Side-chain swaps in a minibinder against a helix-turn-helix regulator

A helical tryptophan, with acidic residues on one side and small hydrophobic ones on the other, marked the site on the target, a helix-turn-helix transcriptional regulator from a Chloroflexota bacterium. All structures and binding effects were computed, and none was measured.

Target sequence: MKTGSSAPRVWLNPVAVWELLDRLDISQNQLARLAGISPGHLSLLMNGKRSPAPGVRRRLMKALGVDDFHVLFVMERPAAADWSAETTTTPKRKKGDTQGHSE

Starting 87-residue minibinder: SLSEEERRFLRRLKKYLERMGGPSEEVKRDIERLEAILSKGRSEEVFEEAEREIDRMIDKYSDPPQRKRIMSHELIKELREIFEAAQ

This is the structural model for those sequences.
Amino acid sequence: MKTGSSAPRVWLNPVAVWELLDRLDISQNQLARLAGISPGHLSLLMNGKRSPAPGVRRRLMKALGVDDFHVLFVMERPAAADWSAETTTTPKRKKGDTQGHSE
Amino acid sequence: SLSEEERRFLRRLKKYLERMGGPSEEVKRDIERLEAILSKGRSEEVFEEAEREIDRMIDKYSDPPQRKRIMSHELIKELREIFEAAQ
Repeated sequence: MKTGSSAPRVWLNPVAVWELLDRLDISQNQLARLAGISPGHLSLLMNGKRSPAPGVRRRLMKALGVDDFHVLFVMERPAAADWSAETTTTPKRKKGDTQGHSE
Repeated sequence: SLSEEERRFLRRLKKYLERMGGPSEEVKRDIERLEAILSKGRSEEVFEEAEREIDRMIDKYSDPPQRKRIMSHELIKELREIFEAAQ
């Protein structure tokens, strides 16, 4: 098994956030305050310049009233989606995390 | 010519491009170009032309590849839903 050992990366979905901000009638700066992060930090997340850490992800979900991870976040697909290669280890010690279990 | 859903889509897209830092005059021209495409109808050829224009706009205003990919995917998916609902 030799496919990269890339761990999935998580990115904030800015379209979903903008829709929720509009629906909730709050600003991006208000969201930052509700989530306990600086406006600059949120800007980096919205611009795709930083991947949100797990704690930040939980705070954003709580602040926006979202309990479904996939509403707010997009995960990069593992290389296993190519079929021609197997996925290999991930970030730390994650083996067994194999290719998704699709279907 | 344009459905209410298409007009709403264009208004949202304009807002998003401005939020990404697009200068107002340039964004206005981009939106007008897409509006002209969508006014041609709802054929698959129109959808593909619109898709290419959306990709071009997002590439112009987005920096990292992952943001471009996410933005394009979400917007094109929404447009496809609009086209399918019209049929």

Binder helix 1 faced that tryptophan, Trp18, and the target's Val15, Glu19 and Asp22. Helix 4 reached from the same target helix to strand residues Trp11, Val74 and Glu76 and the loop around Asn47.

The first design put histidine in place of binder Arg19, which lay against target Trp18 and formed a salt bridge with Asp22. Predicted binding was weaker than at the start. No reliable pose emerged, but a shorter, mostly neutral histidine would probably pair poorly with the aspartate.

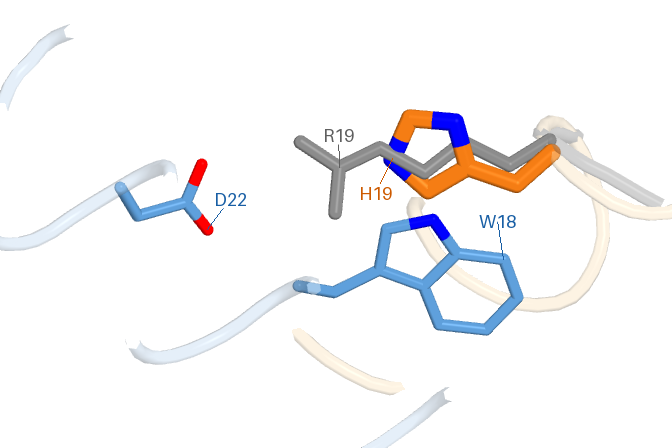
Histidine (orange) in place of Arg19 (gray), overlaid on the earlier pose, with target Trp18 and Asp22 (blue). In every panel, a dashed line is a polar contact in that particular model; the description keeps to bonds found in a majority of the models.

Glutamine went in place of both Arg19 and Arg12, the helix 1 partner of target Glu19. This design came out far behind in the prediction and could not be placed with confidence. Removing positive charge opposite the acidic patch was a plausible cause.

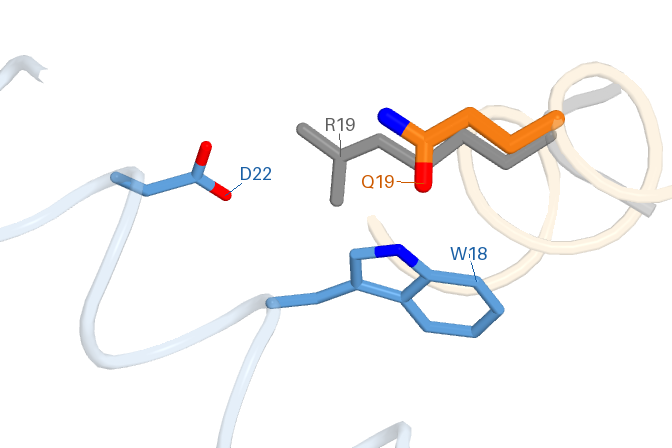
Glutamine in place of Arg19, overlaid on the earlier pose beside target Trp18 and Asp22.

On helix 4, lysine was tried in place of Glu78, whose negative charge sat near target Glu19. The modelled interaction got stronger, and the swap was kept. Lys78 formed a salt bridge with Glu19, apparently turning repulsion into attraction.

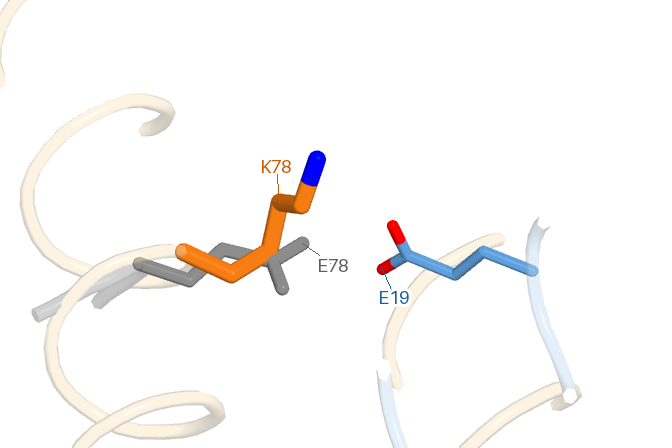
Lysine in place of Glu78, with target Glu19.

The next design combined glutamine in place of Arg19, methionine in place of Arg67, valine in place of Ile70 and glutamine in place of Glu74. On the target, Arg19 had touched Trp18, Ile70 had covered Trp11, Asn13 and Val74, and Arg67 and Glu74 had hydrogen-bonded to Asn47 and Asn13, respectively. Predicted binding was much weaker. The pose was uncertain, and no single swap could be blamed.

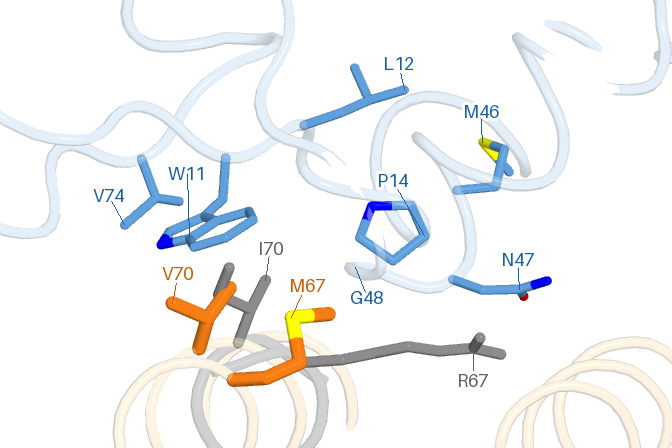
Valine in place of Ile70 and methionine in place of Arg67, near target Trp11, Asn47 and Val74.

Glutamine in place of Arg67, the partner of target Asn47, came with aspartate in place of Glu84, which had no lasting target contact. The design was predicted to bind worse. Gln67 still touched Asn47 but lacked the hydrogen bond, which may have contributed.

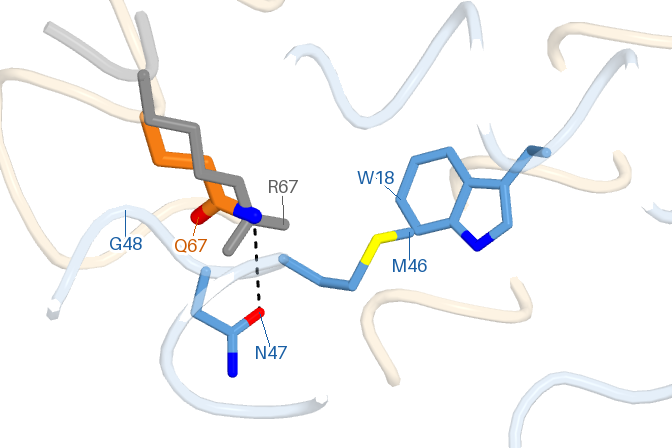
Glutamine in place of Arg67, with target Trp18, Met46, Asn47 and Gly48.

Phenylalanine went in place of Met71, which nestled against target Pro14, Val15 and Trp18, and serine in place of Lys78, which paired with target Glu19. The modelled interaction got much weaker, with no dependable pose. A rigid ring may have fitted poorly, and serine could not supply the positive charge.

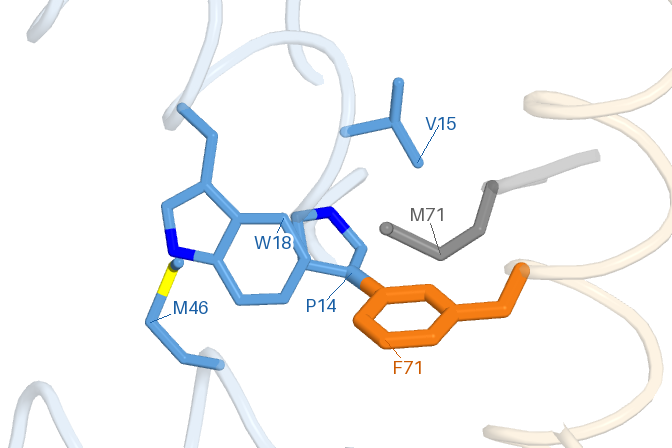
Phenylalanine in place of Met71, among target Pro14, Val15, Trp18 and Met46.

Alanine in place of Ser39, on helix 2 and without steady target contact, accompanied threonine in place of Pro64, a loop residue resting on target Gly48. Predicted binding was much stronger, making this the best design so far. Thr64 hydrogen-bonded to the target's Asn47 backbone and touched Gly48 and Lys49, although binder Gln66 lost its bond to the Gly48 backbone. Ala39 stayed out of the interface, so threonine, a hydrogen-bond donor unlike proline, was the likelier contributor, though it was not tested alone.

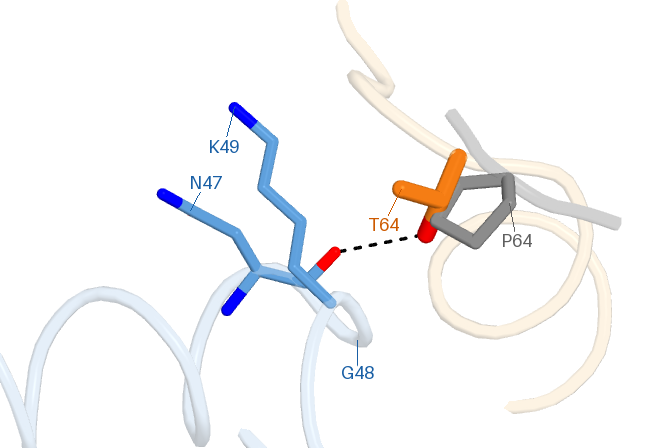
Threonine in place of Pro64, with target Asn47, Gly48 and Lys49.

The same loop then took leucine in place of Asp63, which grazed target Asn47 and Lys49, and glutamine in place of Thr64. This design came out behind in the prediction. Leu63 made no stable contact, while Gln64 stayed against target Gly48 and Lys49 without the backbone hydrogen bond, perhaps being too long to form it.

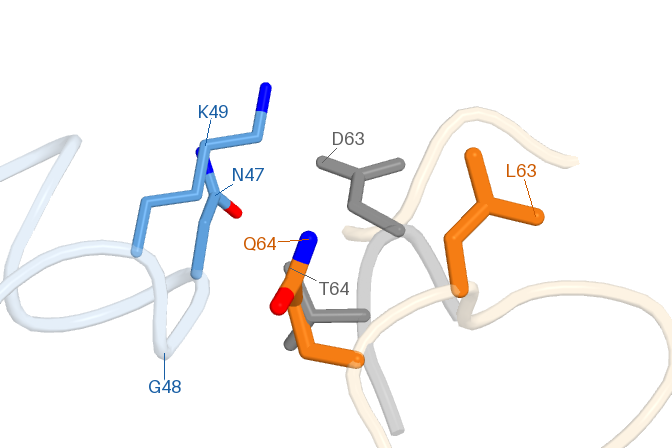
Glutamine in place of Thr64 and leucine in place of Asp63, beside target Asn47, Gly48 and Lys49.

Another design carried isoleucine in place of Tyr16, tyrosine in place of Thr64, methionine in place of Gln66 and serine in place of Arg67. On the target, Tyr16 had touched Val15 and Trp18, Gln66 had touched Trp11, and the others had bonded to Asn47. Predicted binding was far weaker. Ile16 lost Val15, and Tyr64 hydrogen-bonded to Lys49 instead of Asn47, while Met66 added target Glu76 and Ser67 bonded to the Asn47 backbone. These mixed changes revealed no single cause.

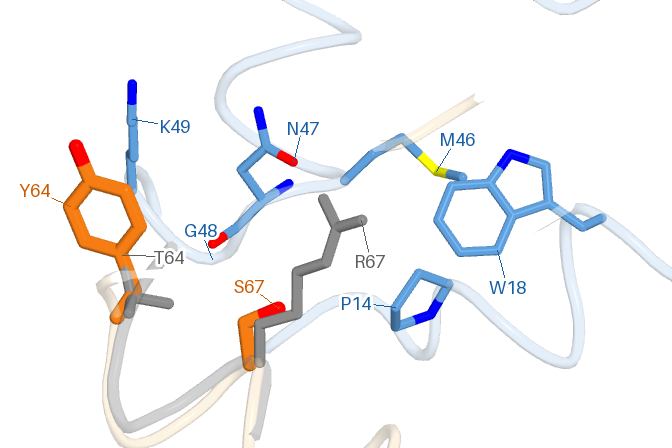
Tyrosine in place of Thr64 and serine in place of Arg67, near target Asn47, Gly48 and Lys49.

Tryptophan alone was put in place of Met71, against target Pro14, Val15 and Trp18. The design was predicted to bind much worse. Trp71 touched Pro14 and Gly48 in a shifted pose, where target Asp22 paired with binder Arg8 and Arg12 instead of Lys15, and binder Arg19 left Trp18. The space probably suited flexible methionine better than a bulky ring.

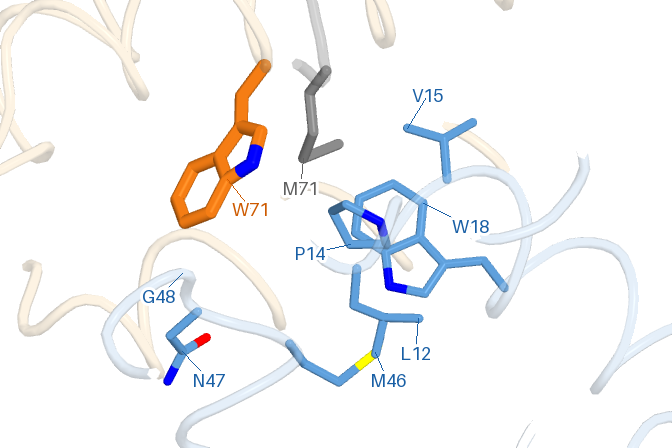
Tryptophan in place of Met71, with target Pro14, Val15, Trp18 and Gly48.

Histidine in place of both Lys15 and Arg67 was combined with aspartate in place of Glu74 and phenylalanine in place of Leu75. Lys15 had paired with target Asp22 and Arg67 with Asn47, while Glu74 and Leu75 had lain against target Val15, the glutamate also meeting Asn13. The modelled interaction got far weaker. Without a trustworthy pose, lost charge and altered fit remained only possible explanations.

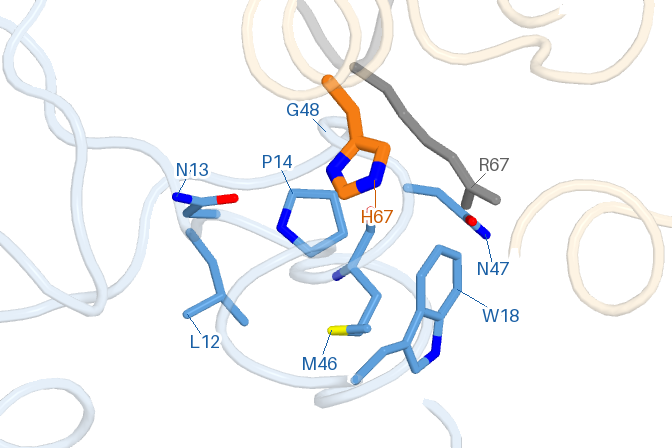
Histidine in place of Arg67, overlaid on the earlier pose near target Trp18, Met46 and Asn47.

Alanine went in place of Arg19, which spanned target Trp18 and Asp22, and methionine in place of Gln66, beside target Trp11. The design fell far behind in the prediction. The binder moved, bringing Ala19 to target Asn47 and Met66 to Glu76, and taking binder Met20 off Trp18. The long arginine may have helped hold helix 1 in position.

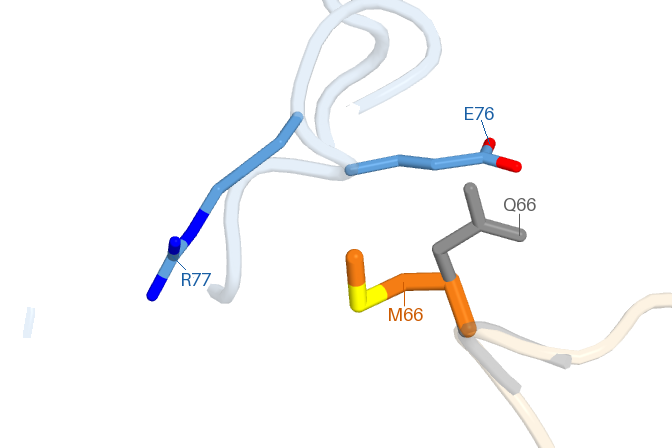
Methionine in place of Gln66 near target Glu76 and Arg77, with the old binder overlaid on the new pose.

Next came alanine in place of Lys15, tyrosine in place of Arg19, lysine in place of Arg67 and phenylalanine in place of Leu75. Together, the old residues had contacted target Asp22, Trp18, Asn47 and Val15. Predicted binding was much weaker, and the pose was unresolved. Depriving Asp22 of its positive partners was one likely factor.

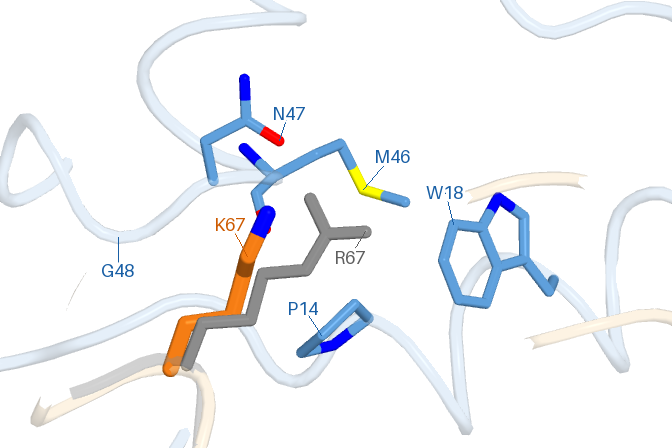
Lysine in place of Arg67, overlaid on the earlier pose near target Trp18, Met46 and Asn47.

Lysine in place of Arg19, at target Trp18 and Asp22, was paired with alanine in place of Gln66, at target Trp11. This design was predicted to bind far worse. Lys19 only brushed target Ser43, Asn47 and Lys49, Ala66 met Glu76, and binder Lys15 lost its salt bridge. Arginine's flat end group may have mattered beyond its charge, although the alanine could also have been responsible.

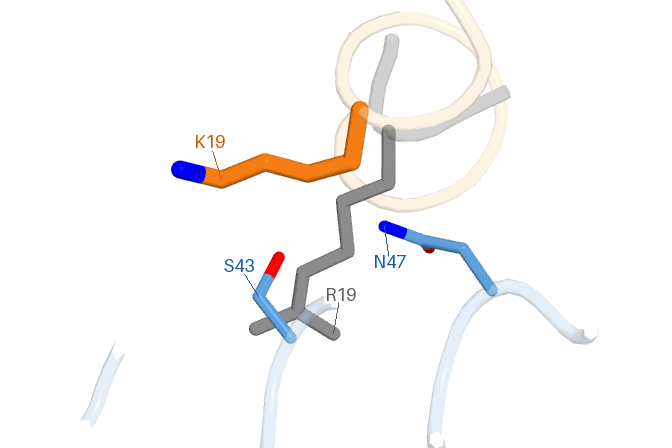
Lysine in place of Arg19 near target Ser43 and Asn47, with the old binder overlaid on the new pose.

Alanine in place of loop residues Ser62 and Asp63 joined isoleucine in place of Gln66 and glutamine in place of Arg67. Ser62 had lacked a steady partner, Asp63 had skimmed the target loop, Gln66 had touched target Trp11, and Arg67 had bonded to Asn47. The design came out ahead in the prediction, and all four swaps were carried forward. Ala63 touched Asn47, Ile66 lay against Trp11 and Gly48, and Gln67 hydrogen-bonded to target Asn47 and the Met46 backbone, though binder Tyr16 left Val15. Gln67 had lacked these bonds in the earlier design, so its value probably depended on its neighbours.

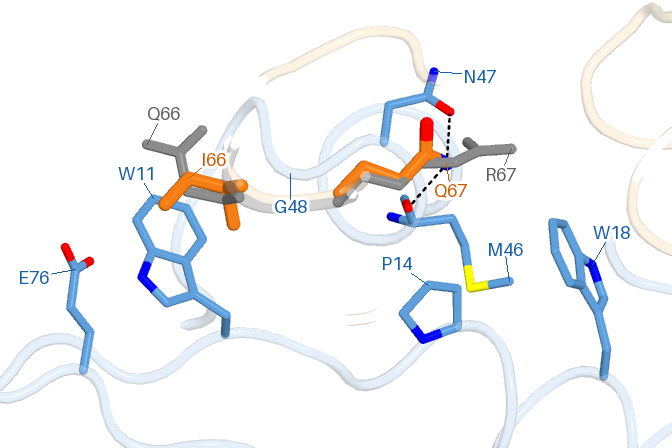
Glutamine in place of Arg67 and isoleucine in place of Gln66, with target Trp11, Met46, Asn47 and Gly48.

On helix 1, tryptophan went in place of Met20, which rested on target Trp18. The modelled interaction got much weaker than in the best design so far. The binder shifted, leaving Trp20 scarcely in reach of target Asn47 and breaking the Lys15 salt bridge and Thr64 hydrogen bond. The ring was probably too large to fit beside Trp18.

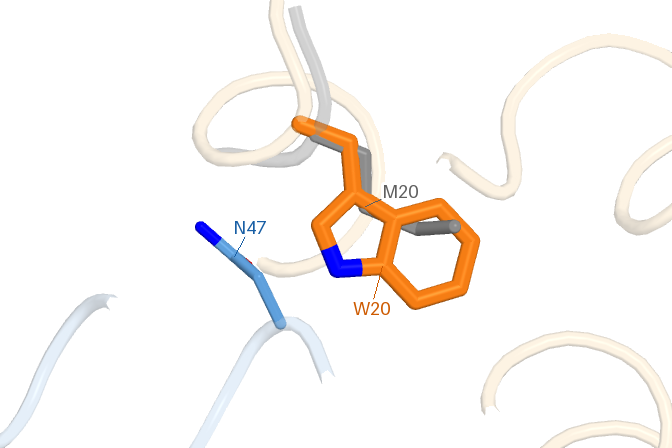
Tryptophan in place of Met20 near target Asn47, with the old binder overlaid on the new pose.

Glutamate in place of Ile66, which touched target Trp11 and Gly48, came with phenylalanine in place of Met71, at target Pro14, Val15 and Trp18. Predicted binding was far weaker. In a displaced pose, Glu66 sat near the like-charged target Glu76, Phe71 retained only Pro14, and the salt bridges to target Asp22 disappeared. Repulsion and ring bulk could each have contributed.

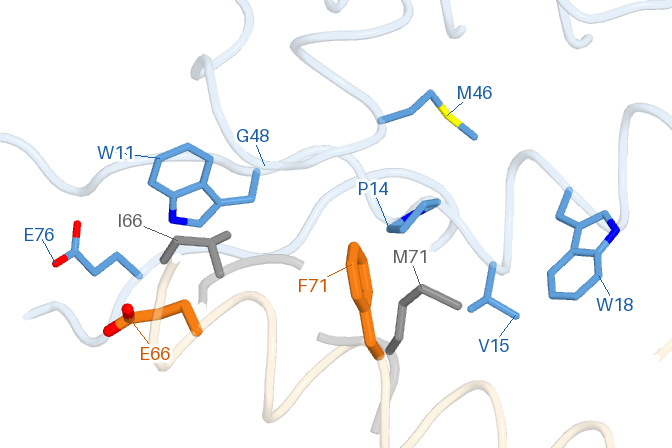
Phenylalanine in place of Met71 and glutamate in place of Ile66, with target Trp11, Pro14, Trp18 and Glu76.

Leucine was tried in place of Glu74, which lay against target Asn13 and Val15. The design came out far behind in the prediction. Leu74 kept only Val15, binder Leu75 and Lys78 drew away from that valine, and Gln67 lost its bond to target Asn47, although binder Tyr16 gained contacts with Val15 and Glu19. A branched, nonpolar side chain beside polar Asn13 may have unsettled helix 4.

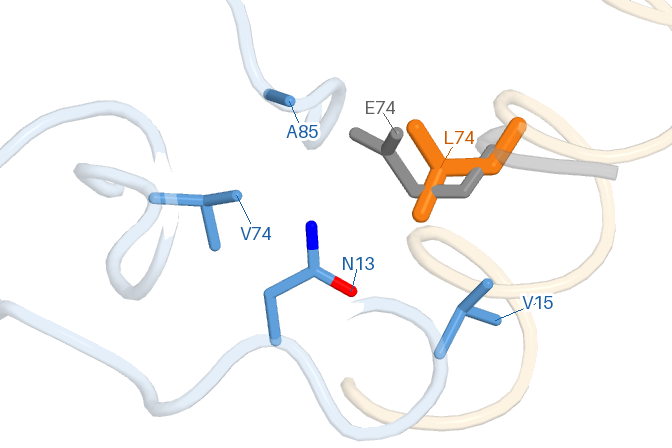
Leucine in place of Glu74, with target Asn13, Val15, Val74 and Ala85.

The best design overall carried Ala39, Ala62, Ala63, Thr64, Ile66, Gln67 and Lys78. It was predicted to bind far better than the start, with a confidently modelled interface.

Final sequence: SLSEEERRFLRRLKKYLERMGGPSEEVKRDIERLEAILAKGRSEEVFEEAEREIDRMIDKYAATPIQKRIMSHELIKKLREIFEAAQ

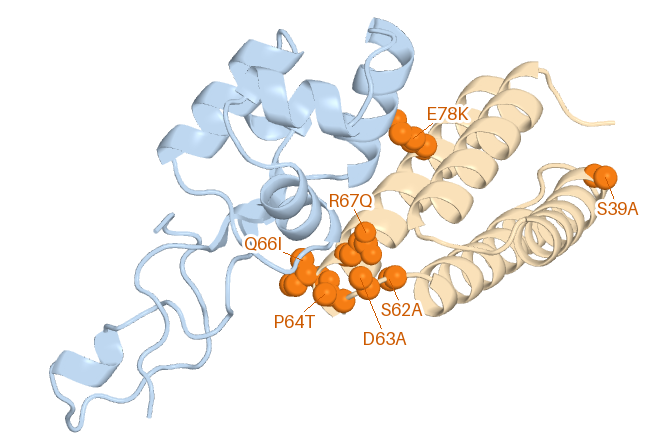
The final complex, with the target pale blue, the binder pale orange and side chains that differ from the start as orange spheres.

Along the target helix, the predictions favored positive binder residues opposite the acids: Lys15 and Arg19 at Asp22, and Lys78 at Glu19. They favored surrounding target Trp18 with Tyr16, Arg19 and flexible methionines at 20 and 71. On the target strands, the preferred design set hydrophobic Ile66 and Ile70 against Trp11 and paired Arg69 with Glu76, while its polar Glu74 met target Asn13 and its Leu75 met Val15. Around target Met46 and Asn47, hydrogen bonds from Thr64 and Gln67 were favored, though only as parts of combined swaps. The predictions argued against aromatic rings at binder positions 20 and 71, replacing Arg19, leucine at 74, and acidic side chains facing target Glu19 or, less certainly, Glu76.